Designing a Minibinder Against SecB: Notes on One Interface

The target is the protein-export protein SecB from a Porticoccaceae bacterium, a chaperone that helps keep proteins unfolded before export. The sequence used here may be one domain of it.

Target sequence: MADTEGNDQNPAVDQTPEEPSFSPQRLYLKDLSFETPKGTALFLRQWEPKIQQDLSTTSSKLGNDLFEVALRITITVKQEEDVLYLIEAEQGGIFKITGLSDQQLSQVLNTTCPNILFPYAREIIDSTVTKASFPPIMLPPVNFDSLFIAAVNKAKSDESAMAVQEENPVAH

The binder is a 64-residue minibinder.

Starting binder sequence: MTLEEIREKLIEELKENDEPKAYKTEDEYIYAFGIEENGNPIYVFIYIDPDDGRPDLFIRIELN

In silico complex, binder last:
Amino acid sequence: MADTEGNDQNPAVDQTPEEPSFSPQRLYLKDLSFETPKGTALFLRQWEPKIQQDLSTTSSKLGNDLFEVALRITITVKQEEDVLYLIEAEQGGIFKITGLSDQQLSQVLNTTCPNILFPYAREIIDSTVTKASFPPIMLPPVNFDSLFIAAVNKAKSDESAMAVQEENPVAH
Amino acid sequence: MTLEEIREKLIEELKENDEPKAYKTEDEYIYAFGIEENGNPIYVFIYIDPDDGRPDLFIRIELN
């Protein structure tokens, strides 16, 4: 890893090697929405839904070794062709992260951080759904570590596949 | 196409053929694959912004 080569050429910055460090600074709800498109008539139906769970992580550097990570969870509950309800929660956190390589940082932002954020988002989703008189979803735990590792390993092994689709090139 | 429309397209393609998919927009490279956990399909998307280099994840789990 060649991450240290630049430090020799930047004398204005502290050149002392830093120990890796990870410190959550602030956790907060960024957004919550809940919709029941069918209205109250849905309560007269037998409850046999399919549940779609979407999770999205994003991160941004705030400066001074601070990063915001946001975990957005969207639950779409469908029965037949109808959306019975849709709930979306975005849980954010500010994390101070130092002393990591770019690869280590990417892993922390996509595993450790969302692991911390997930239970907060899960609680808000379950409590909101229950307040709306729906059965609790009881979202299962998500193993962000294994999903990220699998994604990185598959991406590396498949880079030579060469089969890349471009965004709608014929329609342009 | 919006990012959401691209995801739906790639999920349909993964349901037909489970080979990993790649898609390139003007802004980012998208890599997608499917796995299964406890009988639930899971679709994993990695978005890589070439200017930024940090990947973002999107994960869809179909619970039954």
């Amino acid at each position: 890893m060649a991450d240290t080569e630049g430090n020799d050429q930047n004398p204005a910055v502290d050149q002392t090697p830093e120990e890796p460090s990870f410190s959550p600074q602030r956790l907060y709800l960024k957004d919550l929405s809940f919709e029941t498109p069918k209205g109250t008539a849905l309560f007269l139906r037998q409850w046999e839904p399919k549940i779609q769970q979407d999770l999205s992580t994003t991160s941004s550097k705030l400066g001074n070794d601070l990063f915001e990570v946001a975990l957005r969870i969207t639950i779409t509950v469908k029965q037949e062709e109808d959306v019975l309800y849709l709930i979306e929660a975005e849980q954010g956190g500010i994390f101070k992260i130092t002393g990591l390589s770019d690869q280590q940082l990417s892993q922390v932002l996509n595993t450790t951080c969302p692991n911390i954020l997930f239970p907060y988002a899960r609680e808000i989703i379950d409590s909101t759904v229950t307040k709306a008189s729906f059965p609790p979803i009881m979202l299962p735990p998500v193993n962000f570590d294994s999903l990220f590792i699998a994604a990185v390993n598959k991406a590396k092994s498949d880079e030579s596949a060469m089969a890349v689709q471009e965004e709608n090139p014929v329609a342009h | 196409m919006t990012l959401e429309e691209i995801r739906e397209k790639l999920i349909e393609e993964l349901k037909e053929n489970d080979e990993p998919k790649a898609y390139k927009t003007e802004d980012e490279y998208i890599y997608a694959f499917g796995i299964e956990e406890n009988g639930n399909p899971i679709y994993v998307f990695i978005y890589i912004d070439p200017d930024d280099g940090r990947p973002d994840l999107f994960i869809r789990i179909e619970l039954n």

All structures here are computed models, and the effects on binding are estimates from those models that no experiment has yet tested.

The site has two halves. One is a target strand, Lys50 to Ser59. The binder's strand 4 lies alongside it, antiparallel, with backbone hydrogen bonds pairing binder Leu57, Ile59, Ile61 and Leu63 with target Thr57, Leu55, Gln53 and Ile51. The other half is helical and largely greasy: target Phe144, Leu147, Phe148, Ala150 and Ala151, with Lys154 and Asp158 adding charge at one end. Binder strands 2 and 3 face it through Tyr31, Phe33 and Ile46. Binder Arg60 forms a salt bridge with target Asp54.

In each paragraph below, "the parent" is the best design so far. Before reading on past the mutations, try to guess the outcome.

1. The first variant carries I61H and E62F, neighbors on binder strand 4. In the parent, Ile61 pairs with target Gln53 through its backbone and packs on it, while Glu62 only grazes Ile51. So here's the deal with this variant: it is predicted to bind the target about as well as the parent, which stays in place. His61 keeps the backbone pairing but loses the packing, and Phe62 now packs on Gln52. Perhaps the contact gained at 62 offsets the one lost at 61.

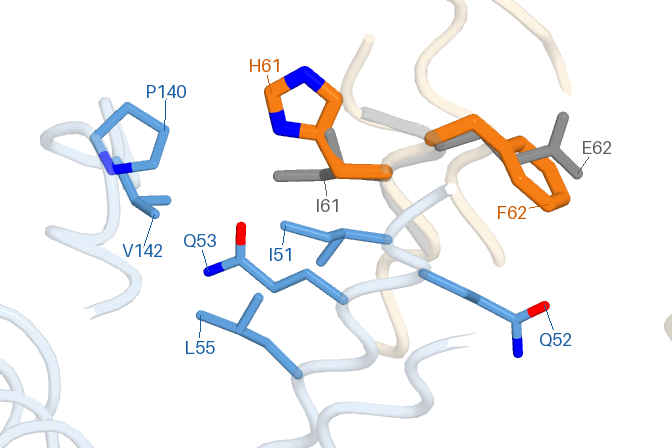
I61H and E62F with target residues Ile51, Gln52, Gln53, Leu55, Pro140 and Val142; the old side chains are gray, the new ones orange and the target's residues blue. In every panel, a dashed line is a polar contact in that particular model; the description keeps to bonds found in a majority of the models.

2. Next come A22S on strand 1 and E28Y on strand 2. Ala22 makes a backbone hydrogen bond with target Gln165; Glu28 has no steady contact. Entry two, binder against the target: a predicted improvement on the parent, so both mutations are carried forward. The contacts don't readily explain it. Ser22 loses the bond to Gln165, and Tyr28 touches nothing steadily. The gains are at unmutated positions: binder Tyr29 adds packing on Met162, and Pro55 packs on Ser106.

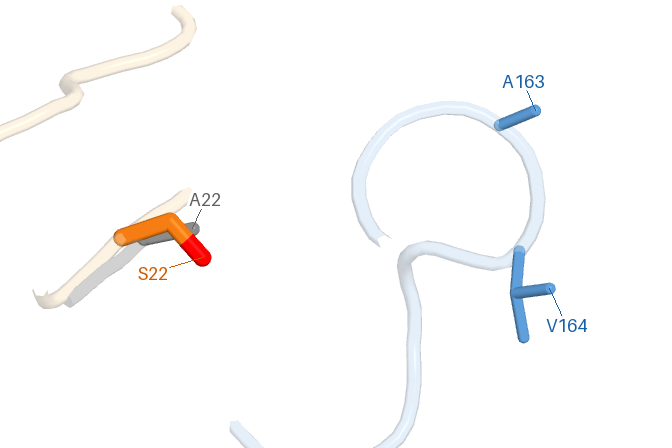
A22S with target residues Ala163 and Val164.

3. I46L is a single mutation on strand 3, where Ile46 packs on target Ala151. The model says it strengthens the interface with the target, and Leu46 joins the parent. The new side chain packs on Phe148 and Val152 as well as Ala151. Leucine and isoleucine are equally greasy and equal in atom count, so the likely benefit is shape: the leucine side chain seems to reach more of this hydrophobic patch. Packing of Pro55 on Ser106 is lost, evidently at little cost.

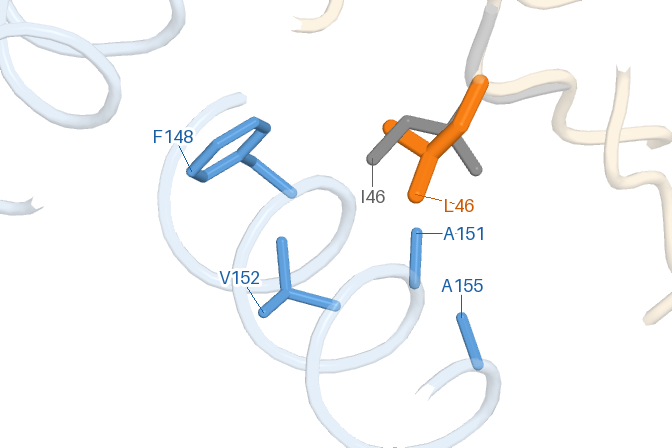
I46L with target residues Phe148, Ala151, Val152 and Ala155.

4. E62V and N64S sit at the end of the binder chain. Glu62 barely meets target Ile51, and Asn64 has no steady contact. Scored against the target, this variant shows no change in predicted affinity, and the parent is kept. Val62 touches Ile51 as lightly as glutamate did, and Ser64 remains free of the target. Pro55 regains its packing on Ser106. With so little contact at either mutated position, a flat result is unsurprising.

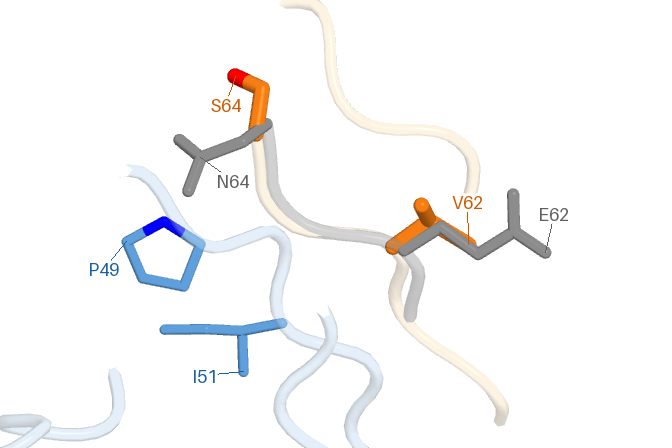
E62V and N64S with target residues Pro49 and Ile51.

5. L57S and R60N both fall in the middle of strand 4. Leu57 hydrogen-bonds through its backbone with target Thr57 and packs on Phe148; Arg60 packs on Gln52 and forms the salt bridge with Asp54. Looked at together, the predicted call is a large reduction in binding, and the parent stands. The model no longer settles on one placement for the binder, so there are no new contacts to read. The pair removes both a greasy side chain and a positive charge, either of which may matter; this variant cannot separate them.

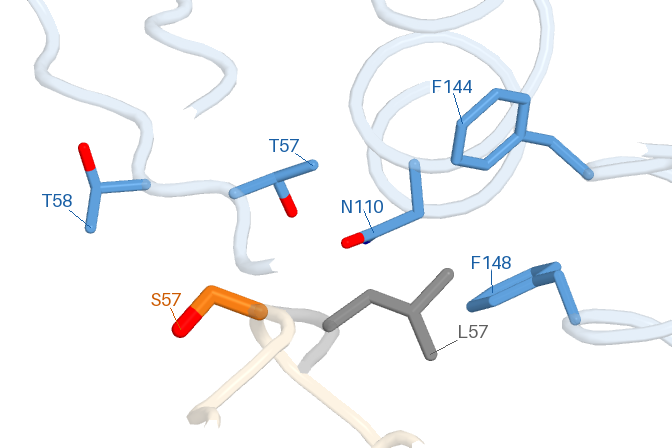
L57S with target residues Thr57, Thr58, Asn110, Phe144 and Phe148.

6. L57F returns to the same position with a larger greasy residue, alongside F58V. In the parent, Leu57 has the contacts just described, and Phe58 packs on target Asp54 and Ser56. The effect on predicted affinity is strongly detrimental, and neither mutation is kept. Phe57 packs on Leu147, Phe148 and Ala151, but its backbone bonds with Thr57 are gone. Val58 keeps only Ser56. The binder shifts, Leu46 loses Phe148 and Val152, and binder Glu4 comes near Asp54, like charge facing like. Possibly the bulkier ring does not fit without disturbing the strand pairing, though F58V may contribute.

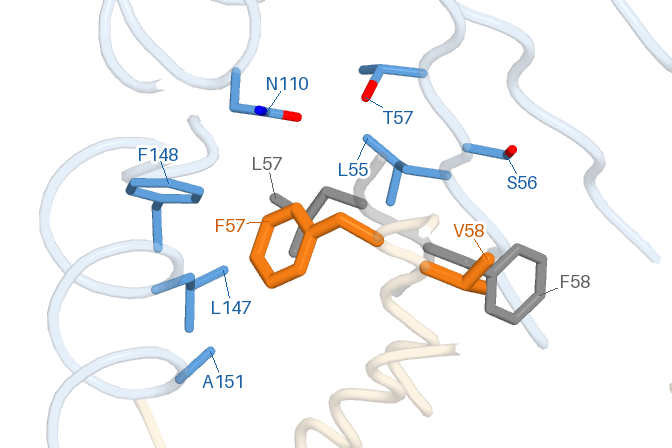
L57F and F58V with target residues Leu55, Ser56, Thr57, Asn110, Leu147, Phe148 and Ala151.

7. F33L and R60K are both conservative on paper. Phe33, on strand 2, packs on target Ala150, Ala151 and Lys154; Arg60 packs on Gln52 and pairs with Asp54. Here's the deal with this one: it is predicted to bind worse than the parent, which remains. Lys60 keeps the salt bridge and still packs on Gln52, whereas Leu33 reaches only Ala151. The loss of the aromatic ring is therefore the likelier culprit, but the two mutations were not tested apart. New packing by Pro20, Val44 and Ile61 does not make up the difference.

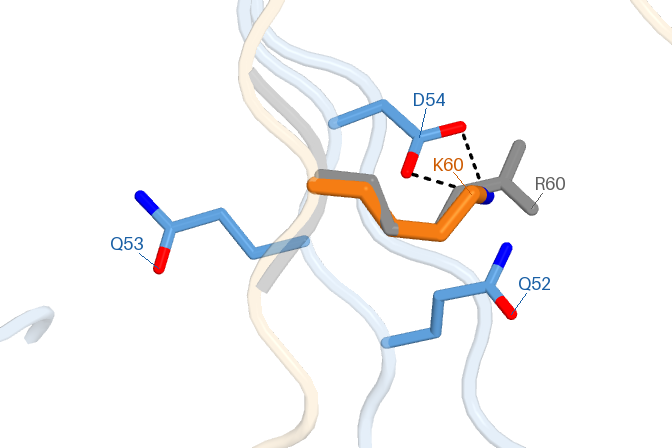
R60K with target residues Gln52, Gln53 and Asp54.

8. P20F and L46W both put in large aromatics. Pro20, in a loop, only brushes target Lys154 and Asp158; Leu46 packs on Phe148, Ala151 and Val152. This entry is a large predicted regression from the parent, so Pro20 and Leu46 stay. The model gives no dependable placement for the binder, and hence no contacts to interpret. Tryptophan may be too bulky for the patch that leucine fills, but Phe20 changed at the same time and the blame cannot be assigned.

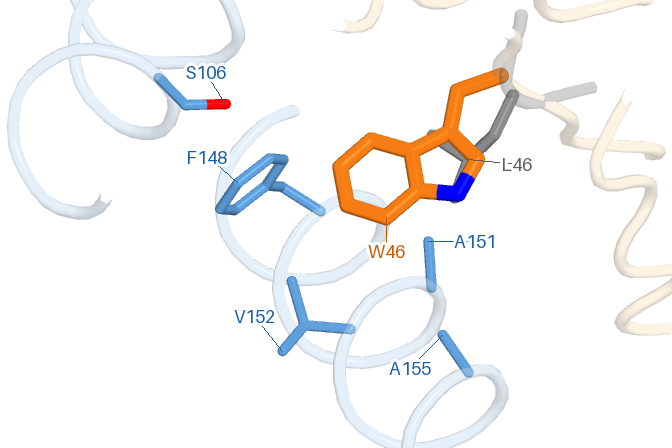
L46W with target residues Ser106, Phe148, Ala151, Val152 and Ala155.

9. Y31F removes a hydroxyl on strand 2, and R54M removes a charge at the start of strand 4. Tyr31 packs on target Lys154, Ala155 and Asp158, and its side chain hydrogen-bonds to Asp158 and to the backbone of Lys154. Arg54 packs on Leu109. The model says the pair leaves the interface about as strong as before, and the parent is unchanged. Phe31 keeps all the packing but neither hydrogen bond. Met54 packs on Phe67, Leu105 and Leu109, greasy contacts that may compensate.

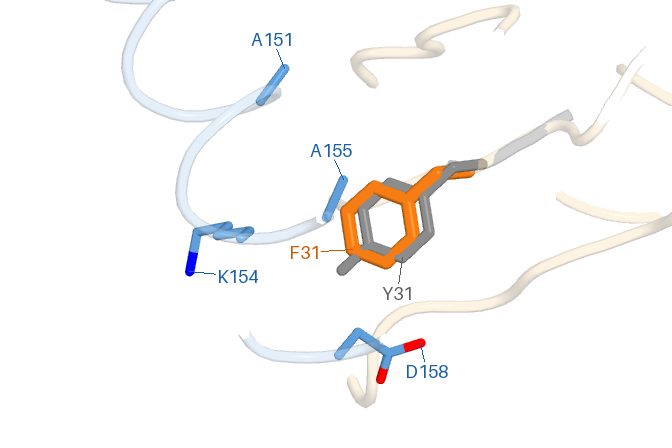
Y31F with target residues Ala151, Lys154, Ala155 and Asp158.

10. L57D is tested alone, so its effect is isolated. Leu57 still pairs with target Thr57 and packs on Phe148 in the parent. Scored against the target, the variant shows a large loss in predicted affinity, and Leu57 stays. Asp57 has no steady contact, and the binder sits in a different pose altogether. A negative charge is poorly suited to a place beside a phenylalanine, which is probably why the original arrangement is abandoned.

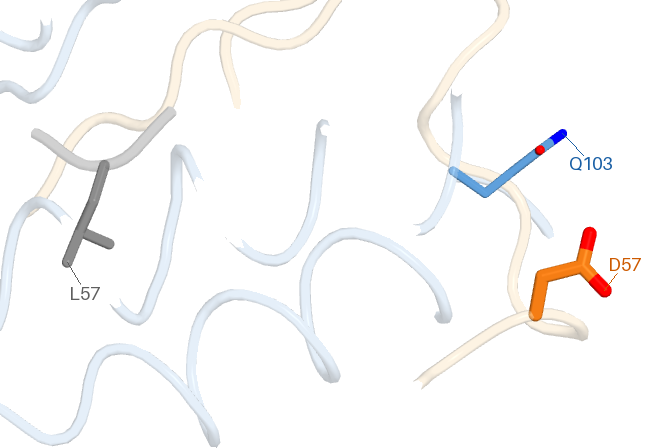
L57D, with the old binder laid onto the new pose, and target residue Gln103.

11. P50K changes a loop residue with no steady contact, and R54K swaps one positive residue for another where Arg54 packs on target Leu109. Looked at as a pair, the predicted call is better binding, and both lysines enter the parent. Lys54 gives up Leu109, and its side chain hydrogen-bonds to the backbone of Ser59. Lys50 still touches nothing steadily. The new hydrogen bond may help, though the pair was never split. The gain comes even though Tyr31 loses its packing on Lys154 and its bond to Asp158.

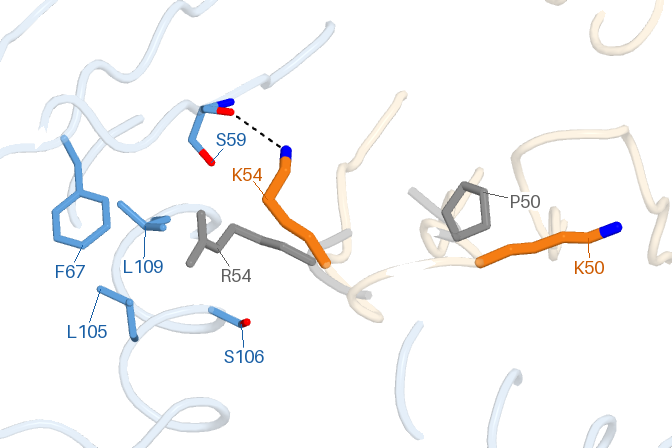
P50K and R54K with target residues Ser59, Phe67, Leu105, Ser106 and Leu109.

12. I35T is another single mutation, on strand 2, where Ile35 makes only slight contact with target Leu147. Effect on affinity: none expected, and the parent keeps its isoleucine. Thr35 meets Leu147 just as lightly, while nearby Val44 begins to pack on the same leucine. A position at the margin of the interface likely has little to lose when a greasy side chain becomes a more polar one.

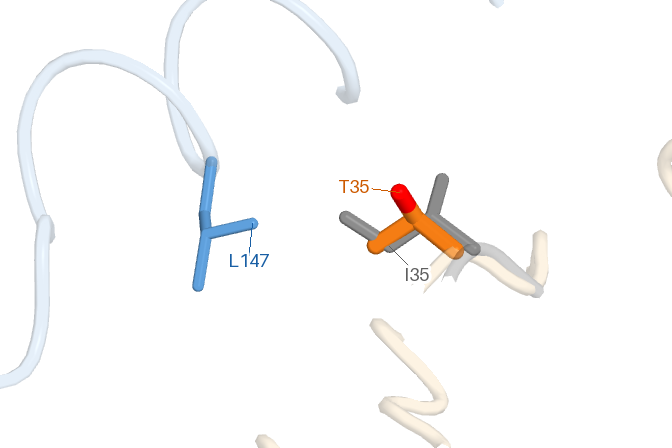
I35T with target residue Leu147.

13. L46A shrinks the strand 3 residue that packs on target Phe148, Ala151 and Val152; F58W enlarges the strand 4 residue that packs on Asp54 and Ser56. So here's the deal: this variant is predicted to bind worse than the parent, and neither mutation is kept. Ala46 barely meets Ala151, while Trp58 holds the same two residues as before. The pose shifts, and Pro55 loses its backbone bond to Asn110. Lost greasy surface at 46 is a plausible cause, but Trp58 is not cleared.

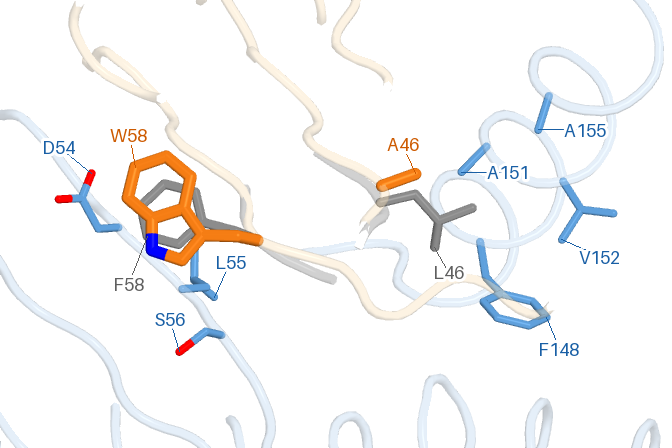
L46A and F58W with target residues Asp54, Leu55, Ser56, Phe148, Ala151, Val152 and Ala155.

14. P55M and L63Y lie toward opposite ends of strand 4. Pro55 packs on target Ser106 and Phe148 and makes a backbone hydrogen bond to Asn110; Leu63 pairs with Ile51 and packs on Ile51 and Pro140. This entry is a predicted improvement on the parent, and both mutations are carried forward. Met55 keeps the backbone bond and Phe148 but drops Ser106. Tyr63 keeps all that leucine had, and adds packing on Gln53 and a side-chain hydrogen bond to it. Tyrosine, both aromatic and polar, plausibly suits this mixed spot, though Met55 may share the credit.

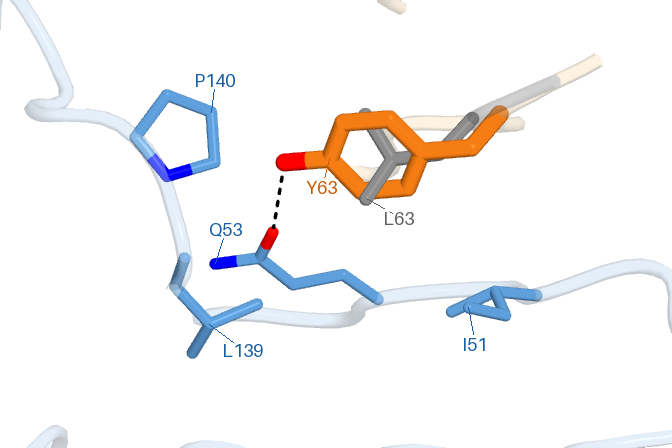
L63Y with target residues Ile51, Gln53, Leu139 and Pro140.

15. R60Y and E62N are neighbors on strand 4. Arg60 packs on target Gln52 and holds the salt bridge with Asp54; Glu62 barely touches Ile51. The model says this pair weakens the interface with the target, and the parent stays. Tyr60 packs on Gln52 and hydrogen-bonds to it, but the salt bridge is gone. Asn62 makes only faint contact with Ile51 and Gln52. Losing the positive charge opposite Asp54 is the likely reason, with the caveat that two residues changed.

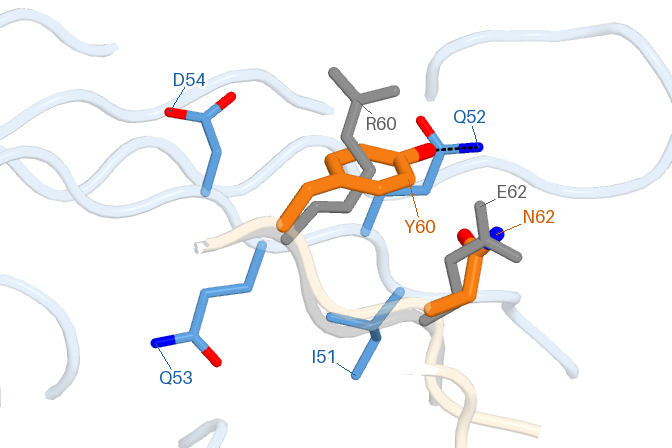
R60Y and E62N with target residues Ile51, Gln52, Gln53 and Asp54.

16. F33Y adds a hydroxyl to the ring that packs on target Ala150, Ala151 and Lys154. I59V trims a side chain that packs on Leu55, Phe144 and Leu147. Scored against the target, the variant shows no change in predicted affinity, and the parent is retained. Tyr33 keeps the packing, and its side chain hydrogen-bonds to the backbone of Leu147. Val59 keeps its backbone pairing with Leu55 but loses Phe144. A small gain and a small loss may cancel.

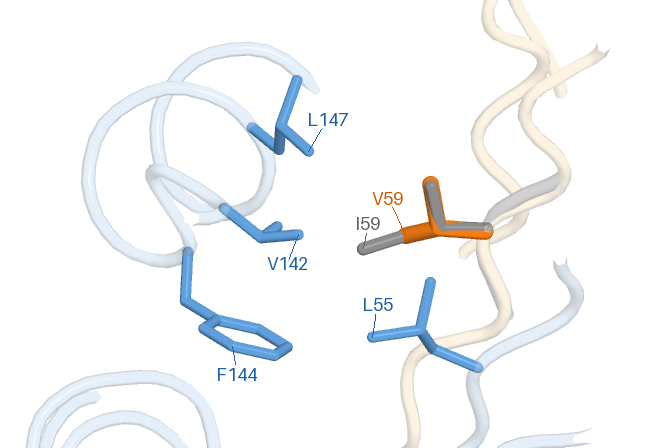
I59V with target residues Leu55, Val142, Phe144 and Leu147.

The best design overall is therefore the parent that came out of paragraph 14. It carries A22S, E28Y, I46L, P50K, R54K, P55M and L63Y, and is predicted to bind far better than the starting binder.

Final binder sequence: MTLEEIREKLIEELKENDEPKSYKTEDYYIYAFGIEENGNPIYVFLYIDKDDGKMDLFIRIEYN

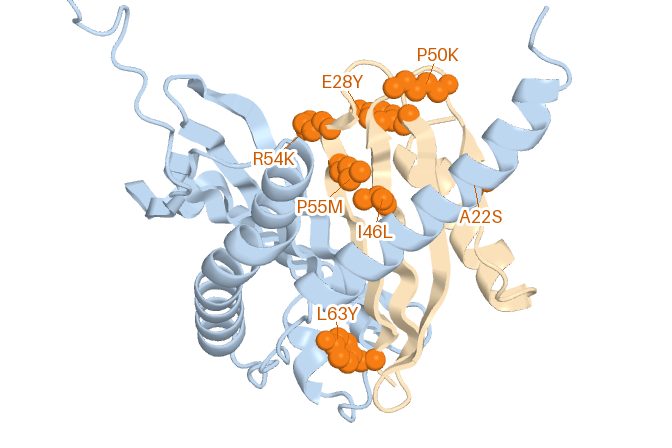
The whole final complex, with the target pale blue, the binder pale orange and the side chains that differ from the start shown as orange spheres.

What this target wants from a binder, as far as the predictions go, is a strand that pairs cleanly with target residues Ile51 to Thr57, and greasy side chains of the right size against the helices.

Position 57 is the most demanding. The predictions favor leucine beside target Phe148; aspartate alone is heavily penalized, and serine and phenylalanine each appear in pairs that fare far worse. At 46, leucine is favored over isoleucine in a clean test, while alanine and tryptophan both occur in losing pairs. At 33, keep an aromatic: tyrosine is tolerated alongside I59V, and leucine sits in a losing pair.

At 60, arginine facing target Asp54 is the safe choice. Every replacement tried there came in a losing pair, although lysine kept the salt bridge and may not be to blame. At 58, phenylalanine stays by default, since valine and tryptophan were never tested alone. Tyrosine at 63, methionine at 55 and lysine at 54 all belong to favored pairs, with tyrosine's added contact to Gln53 the clearest feature.

The edges are more forgiving. Threonine at 35 is neutral by itself, and phenylalanine or valine at 62 appears in neutral pairs. The gain that came with Ser22 and Tyr28 has no clear contact behind it, so it is a weak basis for a general rule.

Above all, the predictions advise against placing a charge at 57, against resizing the side chain at 46 without testing that change alone, and against giving up the positive charge opposite Asp54.